User: How can a nanobody grip a site that mixes charged and greasy helix side chains with exposed loop backbone? The target is a putative endoribonuclease L-PSP from Bacillota.

Target: MKKIIHTDKAPAAIGPYSQGVLCSGNFLYVSGQLPIAPETGEFTGEDIISQTHQSLKNIQAILEQAGMGLENVVSTTIYLSDIAHFQQMNEVYATYFKENCPARAAFQVAALPKNALVEIQAVACQ

Starting nanobody: EVQLVESGGGVVQPGGSLRLSCAASGFTISEYAMYWYRQAAGIERELIASILPSGITDYVKSVKGRFTISRDNSENTMYLQMNSLRAEDTGLYYCATIMIDPETDKVLRHWGQGTLVTVSS

Backbone model:
């Protein structure tokens, strides 16, 4: 069960995320995905657009192995090497999460493994 | 086959209003996040407004409260209502969307040709 929670008593969502997601069932915890292509072991590109796309593709592949899809994601956490990348990350993210979006946090960290620009962690429920 | 065609630009006095249109073809506008960008002379294009498939909108600080993004799904057209125009709003206005190319598995941004807005002081 996945239910989107909305209230006017908290700041409205201004992007592809929900204020809250209430859920029950079987939980899949997806480890943070670096933007590494599984077939090469390398980044698919050096820019935030390519890297965000690859990290989300990796999440999607893990979801599919568990019999889930992006519609089952209830929470994402986005780690950025530089907050200046947020807008472009968000544009790519919105091609993946269009409706009933996960709860989300995004923030800058001091460094990411392998000097990645982005890492994305997800929780899904079915 | 994805095409975006902007229209509605023109010359307007400070404090005036314009409504821009972005006619889309080759895809269903309500299934994608849609964006307005503007480009002043000598500056990179900047995102100024967005509308998500859900209908959620967002704006950069410089236009918030003055500009309104909207769409008409039956006409497959996005709009930008621009009120209280200022000299710094002068520039080329582009609509855009972002998609994953199924042949190359690469993220591509699709642009219109741009429509010129001139706010004469």
């Amino acid at each position: 069960m996945k239910k989107i929670i909305h209230t006017d008593k908290a700041p409205a969502a201004i992007g592809p995320y929900s204020q809250g997601v209430l859920c029950s069932g079987n939980f899949l915890y997806v480890s943070g995905q670096l933007p590494i292509a599984p077939e090469t072991g390398e980044f698919t590109g050096e820019d935030i657009i390519s890297q965000t796309h690859q990290s989300l593709k990796n999440i999607q592949a893990i979801l599919e192995q568990a019999g889930m899809g992006l519609e089952n994601v209830v929470s994402t956490t986005i780690y950025l090497s530089d907050i200046a990348h947020f807008q472009q990350m968000n544009e790519v993210y919105a091609t993946y999460f269009k409706e009933n979006c996960p709860a989300r946090a995004a923030f800058q960290v001091a460094a990411l493994p392998k000097n990645a620009l982005v890492e994305i962690q997800a929780v899904a429920c079915q | 086959e994805v095409q975006l065609v902007e229209s509605g630009g023109g010359v307007v006095q400070p404090g005036g209003s314009l409504r821009l249109s972005c006619a889309a073809s080759g895809f269903t506008i309500s299934e994608y996040a849609m964006y307005w960008y503007r480009q002043a002379a000598g500056i990179e294009r900047e995102l100024i407004a967005s509308i998500l498939p859900s209908g959620i909108t967002d704006y950069v600080k410089s236009v918030k409260g003055r500009f309104t993004i909207s769409r008409d799904n039956s006409e497959n057209t996005m709009y930008l209502q621009m009120n209280s125009l200022r000299a710094e709003d002068t520039g080329l206005y582009y609509c855009a969307t972002i998609m994953i190319d199924p042949e190359t598995d690469k993220v591509l941004r699709h642009w219109g040709q741009g429509t010129l807005v001139t706010v004469s002081s």

Reply: It needs polar partners alongside nonpolar packing. Initially, CDR2 covers the target's A13 to P16 loop, CDR3 meets target I49, H53 and K57, and binder Y35, Y37, I98 and R109 surround target E91. The structures and binding effects described here, however believable, are computed rather than measured.

User: Call the best design so far the parent. Does the binder edit Y35S give a tighter hold than the parent has?

Reply: No, a far looser one is predicted. Binder Y35 rests against target E91, whereas the serine variant has no reliable placement. Losing the ring may remove important packing.

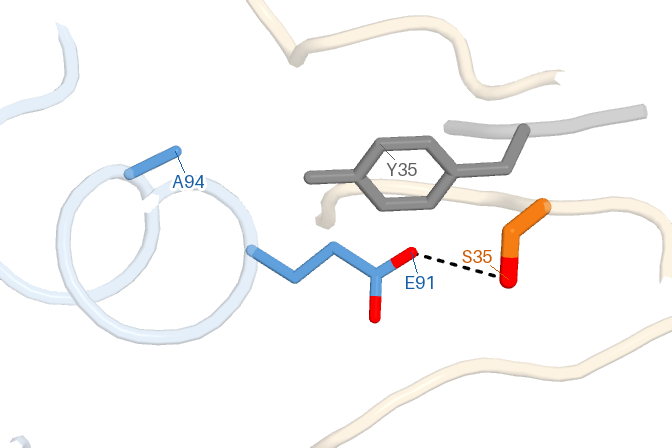
Y35S near target E91 and A94, with the old side chain gray, the new one orange and target residues blue. The close-ups each come from a single predicted structure, whose polar contacts are dashed; some don't hold up in repeat predictions, and the text doesn't count them.

User: Is Y35R with D58W going to bind worse?

Reply: Yes, far worse in the prediction. The parent's Y35 and D58 lie against target E91 and I14 respectively. The variant's position is too uncertain to show new contacts, and neither edit can be blamed alone.

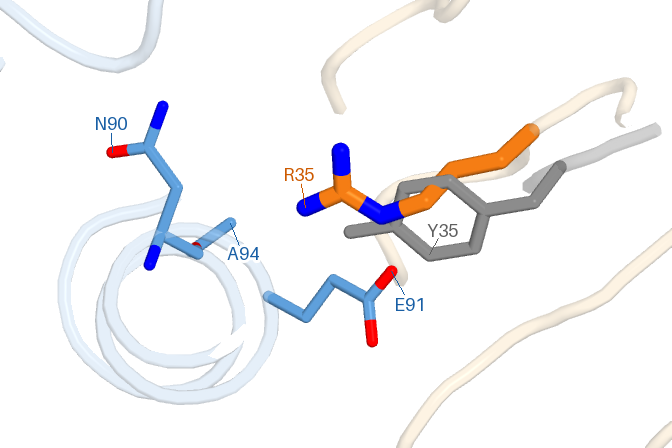
Y35R beside target N90, E91 and A94.

User: Is T57N with R109H a gain or a loss?

Reply: A predicted gain, and it becomes the parent. Binder position 57 only grazes target I14 either way. In CDR3, histidine trades arginine's salt bridge to target E91 for packing against target I49, a nonpolar surface that may suit its ring.

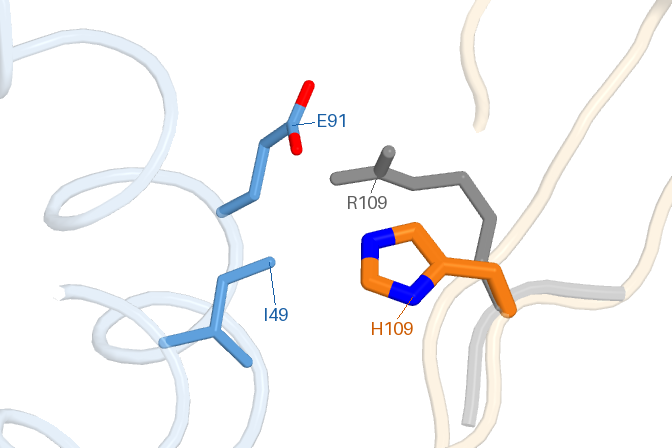
R109H with target I49 and E91.

User: Does S54N with V107P enhance affinity?

Reply: Yes, computed affinity rises, and both edits carry forward. Binder N54 brushes target E99 as well as K98, while proline keeps valine's contacts with target I49, H53 and V92. Binder I98 loses its packing on target T95, and binder D105 a hydrogen bond to target H53, so contacts do not explain the gain. Proline may stiffen CDR3 usefully.

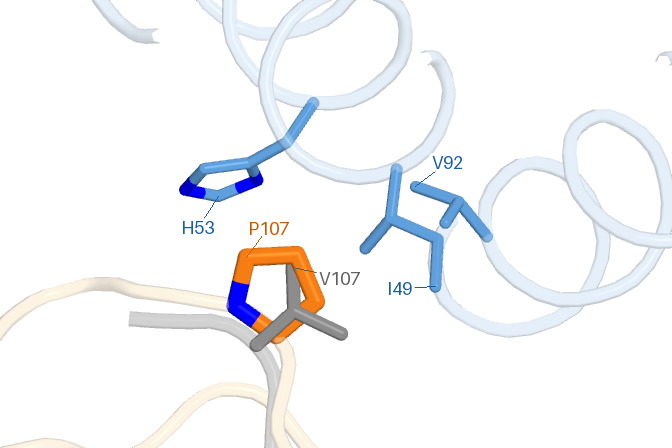
V107P against target I49, H53 and V92.

User: What's the verdict on N54D with H109R?

Reply: Unfavorable: weaker predicted binding. The parent's H109, now modelled hydrogen-bonding to target E91, gives way to an arginine salt bridge. However, binder P107 loses target V92, and binder D54 merely skims target K98. An added salt bridge guarantees no improvement.

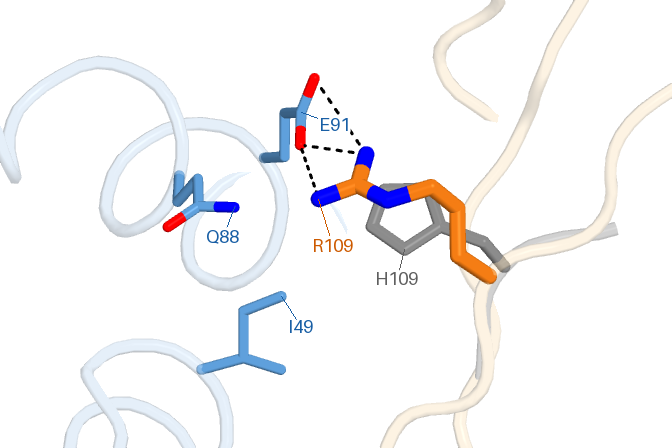
H109R near target I49, Q88 and E91.

User: Does E31W with I56H bind more tightly?

Reply: No, much less tightly, by prediction. Binder E31 in CDR1 makes a backbone hydrogen bond to target K98, and binder I56 covers target A13 and I14. The variant sits differently, with neither replacement in steady contact; the bulkier rings may not fit the original arrangement.

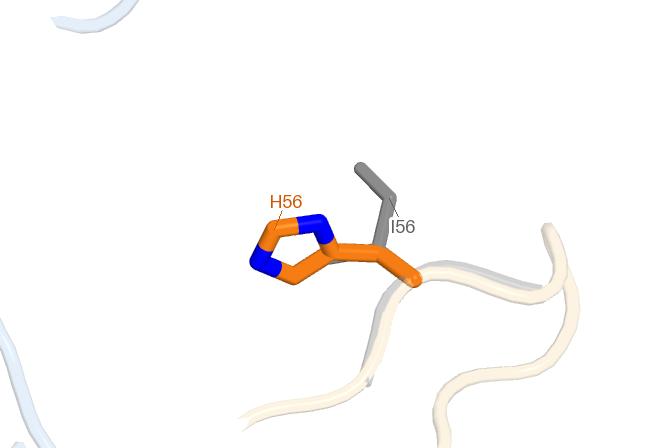
I56H, with the old binder superimposed on the new pose.

User: Will P107T with H109Y weaken binding?

Reply: Yes, a large drop is expected. Binder P107 nestles against target I49, H53 and V92, and binder H109 bonds to target E91. No dependable arrangement emerges for the variant, leaving the cause unresolved.

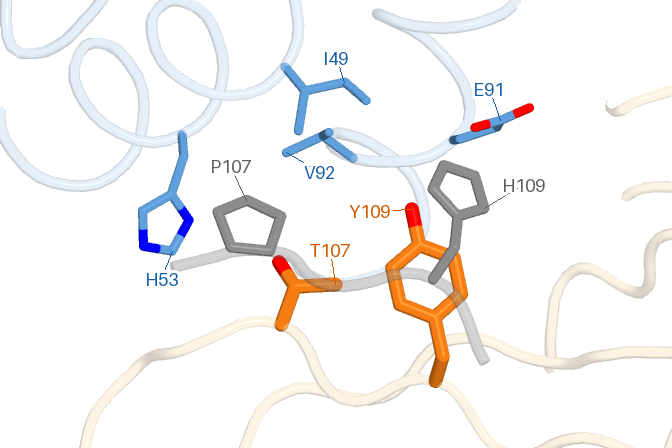
P107T and H109Y with target I49, H53, E91 and V92.

User: Is I98L with P107V a gain or a loss?

Reply: A large computed loss. Binder L98 keeps target E91 and adds V92 and T95, while binder V107 loses proline's contact with target V92. Other CDR3 contacts appear too, so more contact need not mean better fit. Valine was tolerated earlier, which casts suspicion on leucine's shape without isolating it.

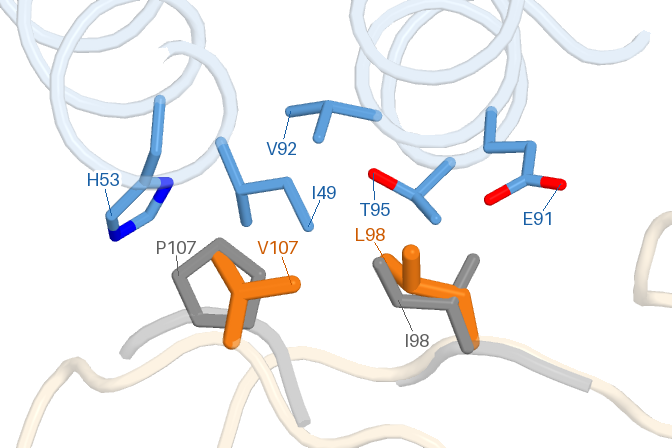
I98L and P107V among target I49, H53, E91, V92 and T95.

User: Does N54D with D105L improve affinity?

Reply: No, predicted affinity falls sharply, and the variant cannot be placed confidently. Binder N54 has only glancing contacts, but binder D105 makes a backbone hydrogen bond to target H53 and a salt bridge to target K57. Leucine cannot supply that charge, a plausible contributor.

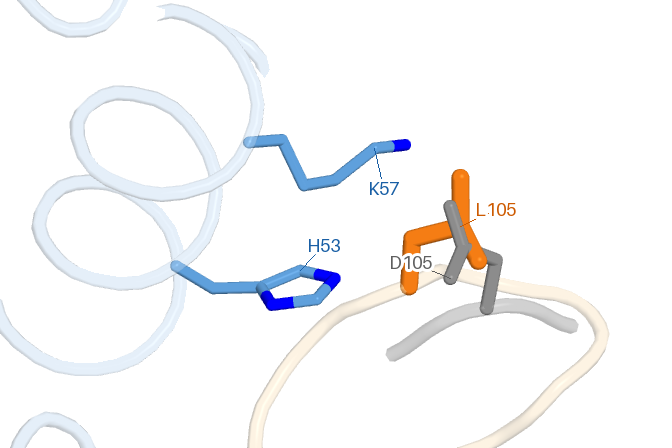
D105L near target H53 and K57, with the variant laid onto the parent's pose.

User: What's the verdict on reverting with N57T?

Reply: Indifferent: no real change is predicted, so N57 stays. Either residue scarcely reaches target I14. This suggests that R109H drove the earlier paired gain.

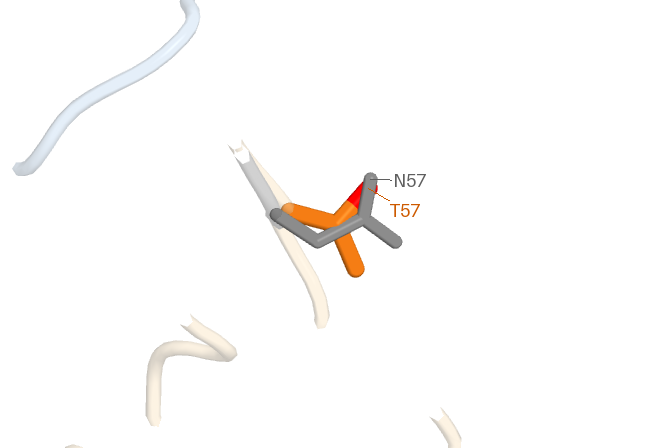
N57T, with no target residue near enough to draw.

User: Does L52T tighten binding?

Reply: No, modelled binding is far weaker. Binder L52 in CDR2 spans target G15 and P16, while threonine reaches only G15. The shorter, more polar side chain probably leaves the proline ring poorly covered.

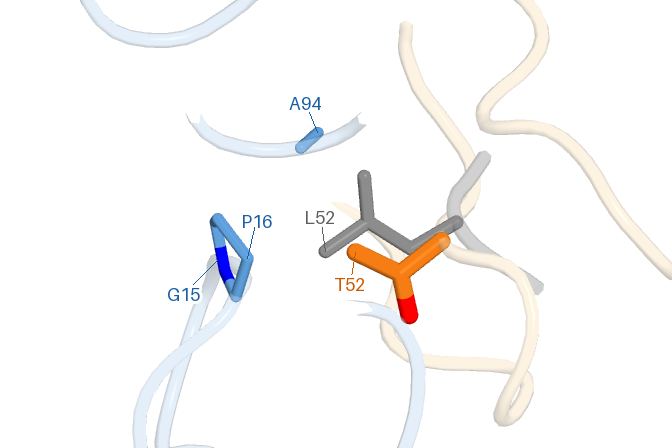
L52T beside target G15, P16 and A94.

User: Is P107L going to bind worse?

Reply: Yes, far worse, according to the prediction. Proline's fit against target I49, H53 and V92 gives way to an uncertain placement. Leucine is also nonpolar, so compact shape or backbone geometry seems to matter beyond greasiness.

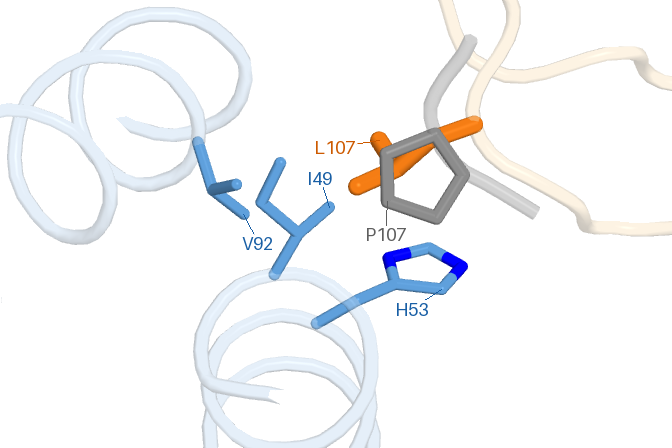
P107L with target I49, H53 and V92.

User: Is E31D with P107Y a gain or a loss?

Reply: A heavy predicted loss, with no trustworthy pose. Aspartate could in principle keep binder E31's backbone bond to target K98, whereas tyrosine may crowd the patch that binder P107 fills. That agrees with P107L, though this trial cannot separate the edits.

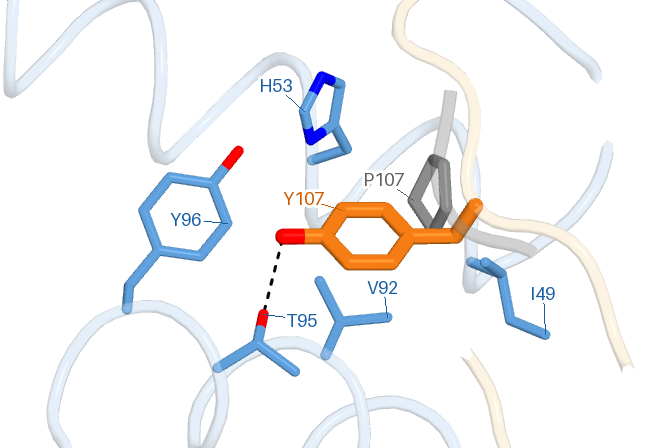
P107Y among target I49, H53, V92, T95 and Y96.

User: Does L52Y show enhanced affinity?

Reply: Yes, predicted affinity improves, making this the parent. Tyrosine keeps leucine's contacts with target G15 and P16, reaches target A94 and hydrogen-bonds to target N90. Its ring and hydroxyl apparently suit this mixed surface. Binder N54 also gains hydrogen bonds to the backbone of target G15 and K98, and binder I56 now meets that glycine.

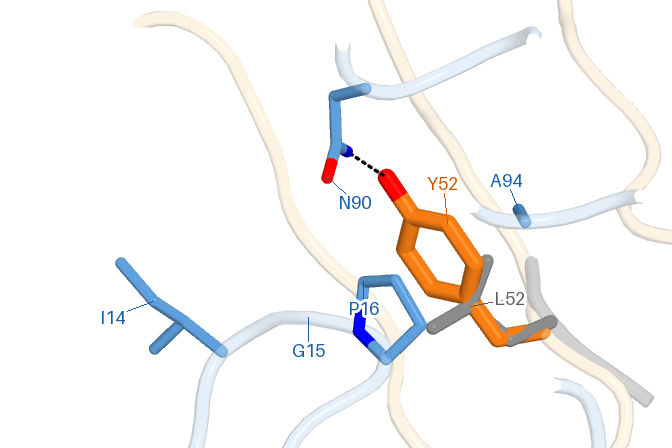
L52Y with target I14, G15, P16, N90 and A94.

User: What's the verdict on N54D with H109R in this parent?

Reply: Unfavorable: computed binding weakens. Binder D54 loses both of asparagine's hydrogen bonds, perhaps partly because its side chain cannot donate one. Binder R109 again replaces a hydrogen bond with a salt bridge to target E91, while binder P107 slips off target V92.

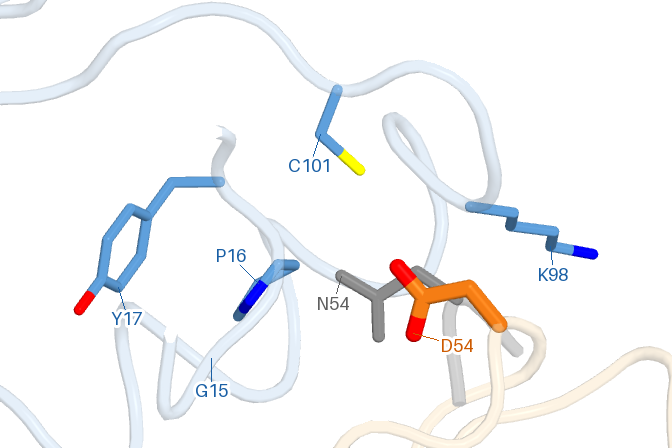
N54D near target G15, P16, Y17, K98 and C101.

User: Does I100Y with D105P hold more tightly?

Reply: No, less tightly in the model. Binder position 100 leans on target H53 either way, but P105 gives up aspartate's bonds to target H53 and K57. New contacts, including a salt bridge from binder K106 to target D47, seemingly fail to compensate.

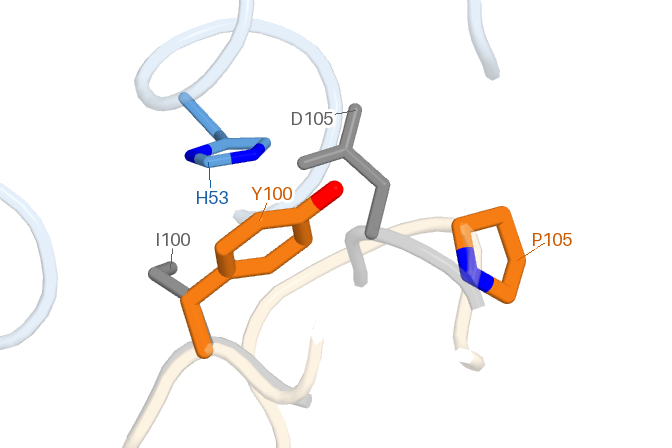
I100Y and D105P by target H53, with the old binder laid onto the new pose.

User: Will P53Y with I56A bind worse?

Reply: No, about equally by prediction, so the parent stays. Binder Y53 keeps target K98 and adds packing and a hydrogen bond with target E99. Binder A56 no longer reaches target A13, and binder N54 loses its backbone bond to target K98. These changes may cancel.

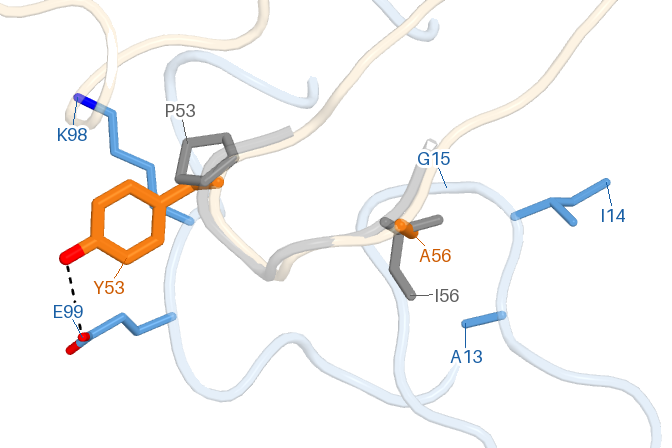
P53Y and I56A with target A13, I14, G15, K98 and E99.

User: Is D58Y a gain or a loss?

Reply: Seemingly neither; it is a predicted wash and is not kept. Both side chains rest on target I14, suggesting that this contact needs neither charge nor a ring.

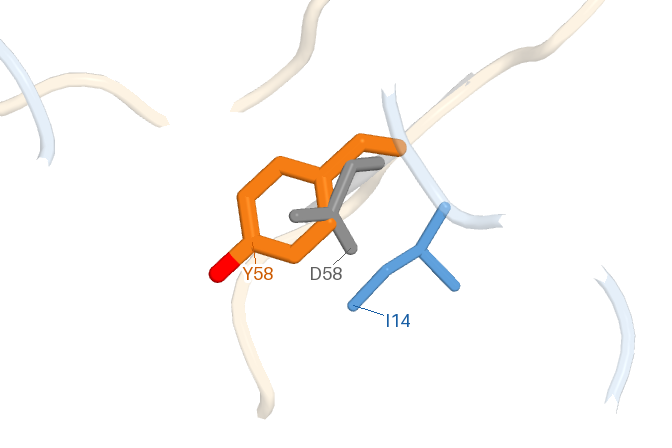
D58Y beside target I14.

User: Which design is best overall?

Reply: The one carrying L52Y, S54N, T57N, V107P and R109H. It is predicted to bind far better than the start, with a confidently modelled interface.

Final nanobody: EVQLVESGGGVVQPGGSLRLSCAASGFTISEYAMYWYRQAAGIERELIASIYPNGINDYVKSVKGRFTISRDNSENTMYLQMNSLRAEDTGLYYCATIMIDPETDKPLHHWGQGTLVTVSS

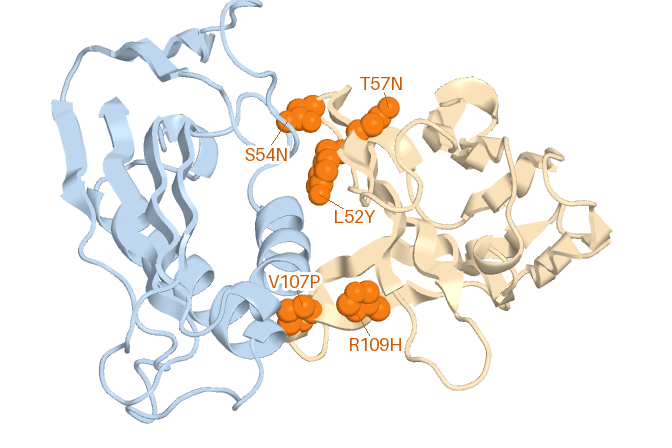
The final complex, with the target pale blue, the binder pale orange and side chains changed from the start as orange spheres.

User: What does this target want from a binder?

Reply: The predictions favor a large ring with a polar tip at binder position 52, covering target G15 and P16 and bonding to target N90, with neutral N54 meeting the target's backbone nearby. Around target E91, they favor binder Y35 and probably H109, accompanied by Y37 and I98. In CDR3, they favor compact P107 against target I49, H53 and V92, and probably acidic D105 facing target K57.

They disfavor shrinking binder position 35 to serine or 52 to threonine, and putting leucine at 107. Paired edits also caution against aspartate at 54, losing the charge at 105, and bulky rings at 31 and 56. Binder positions 57 and 58 appear more tolerant.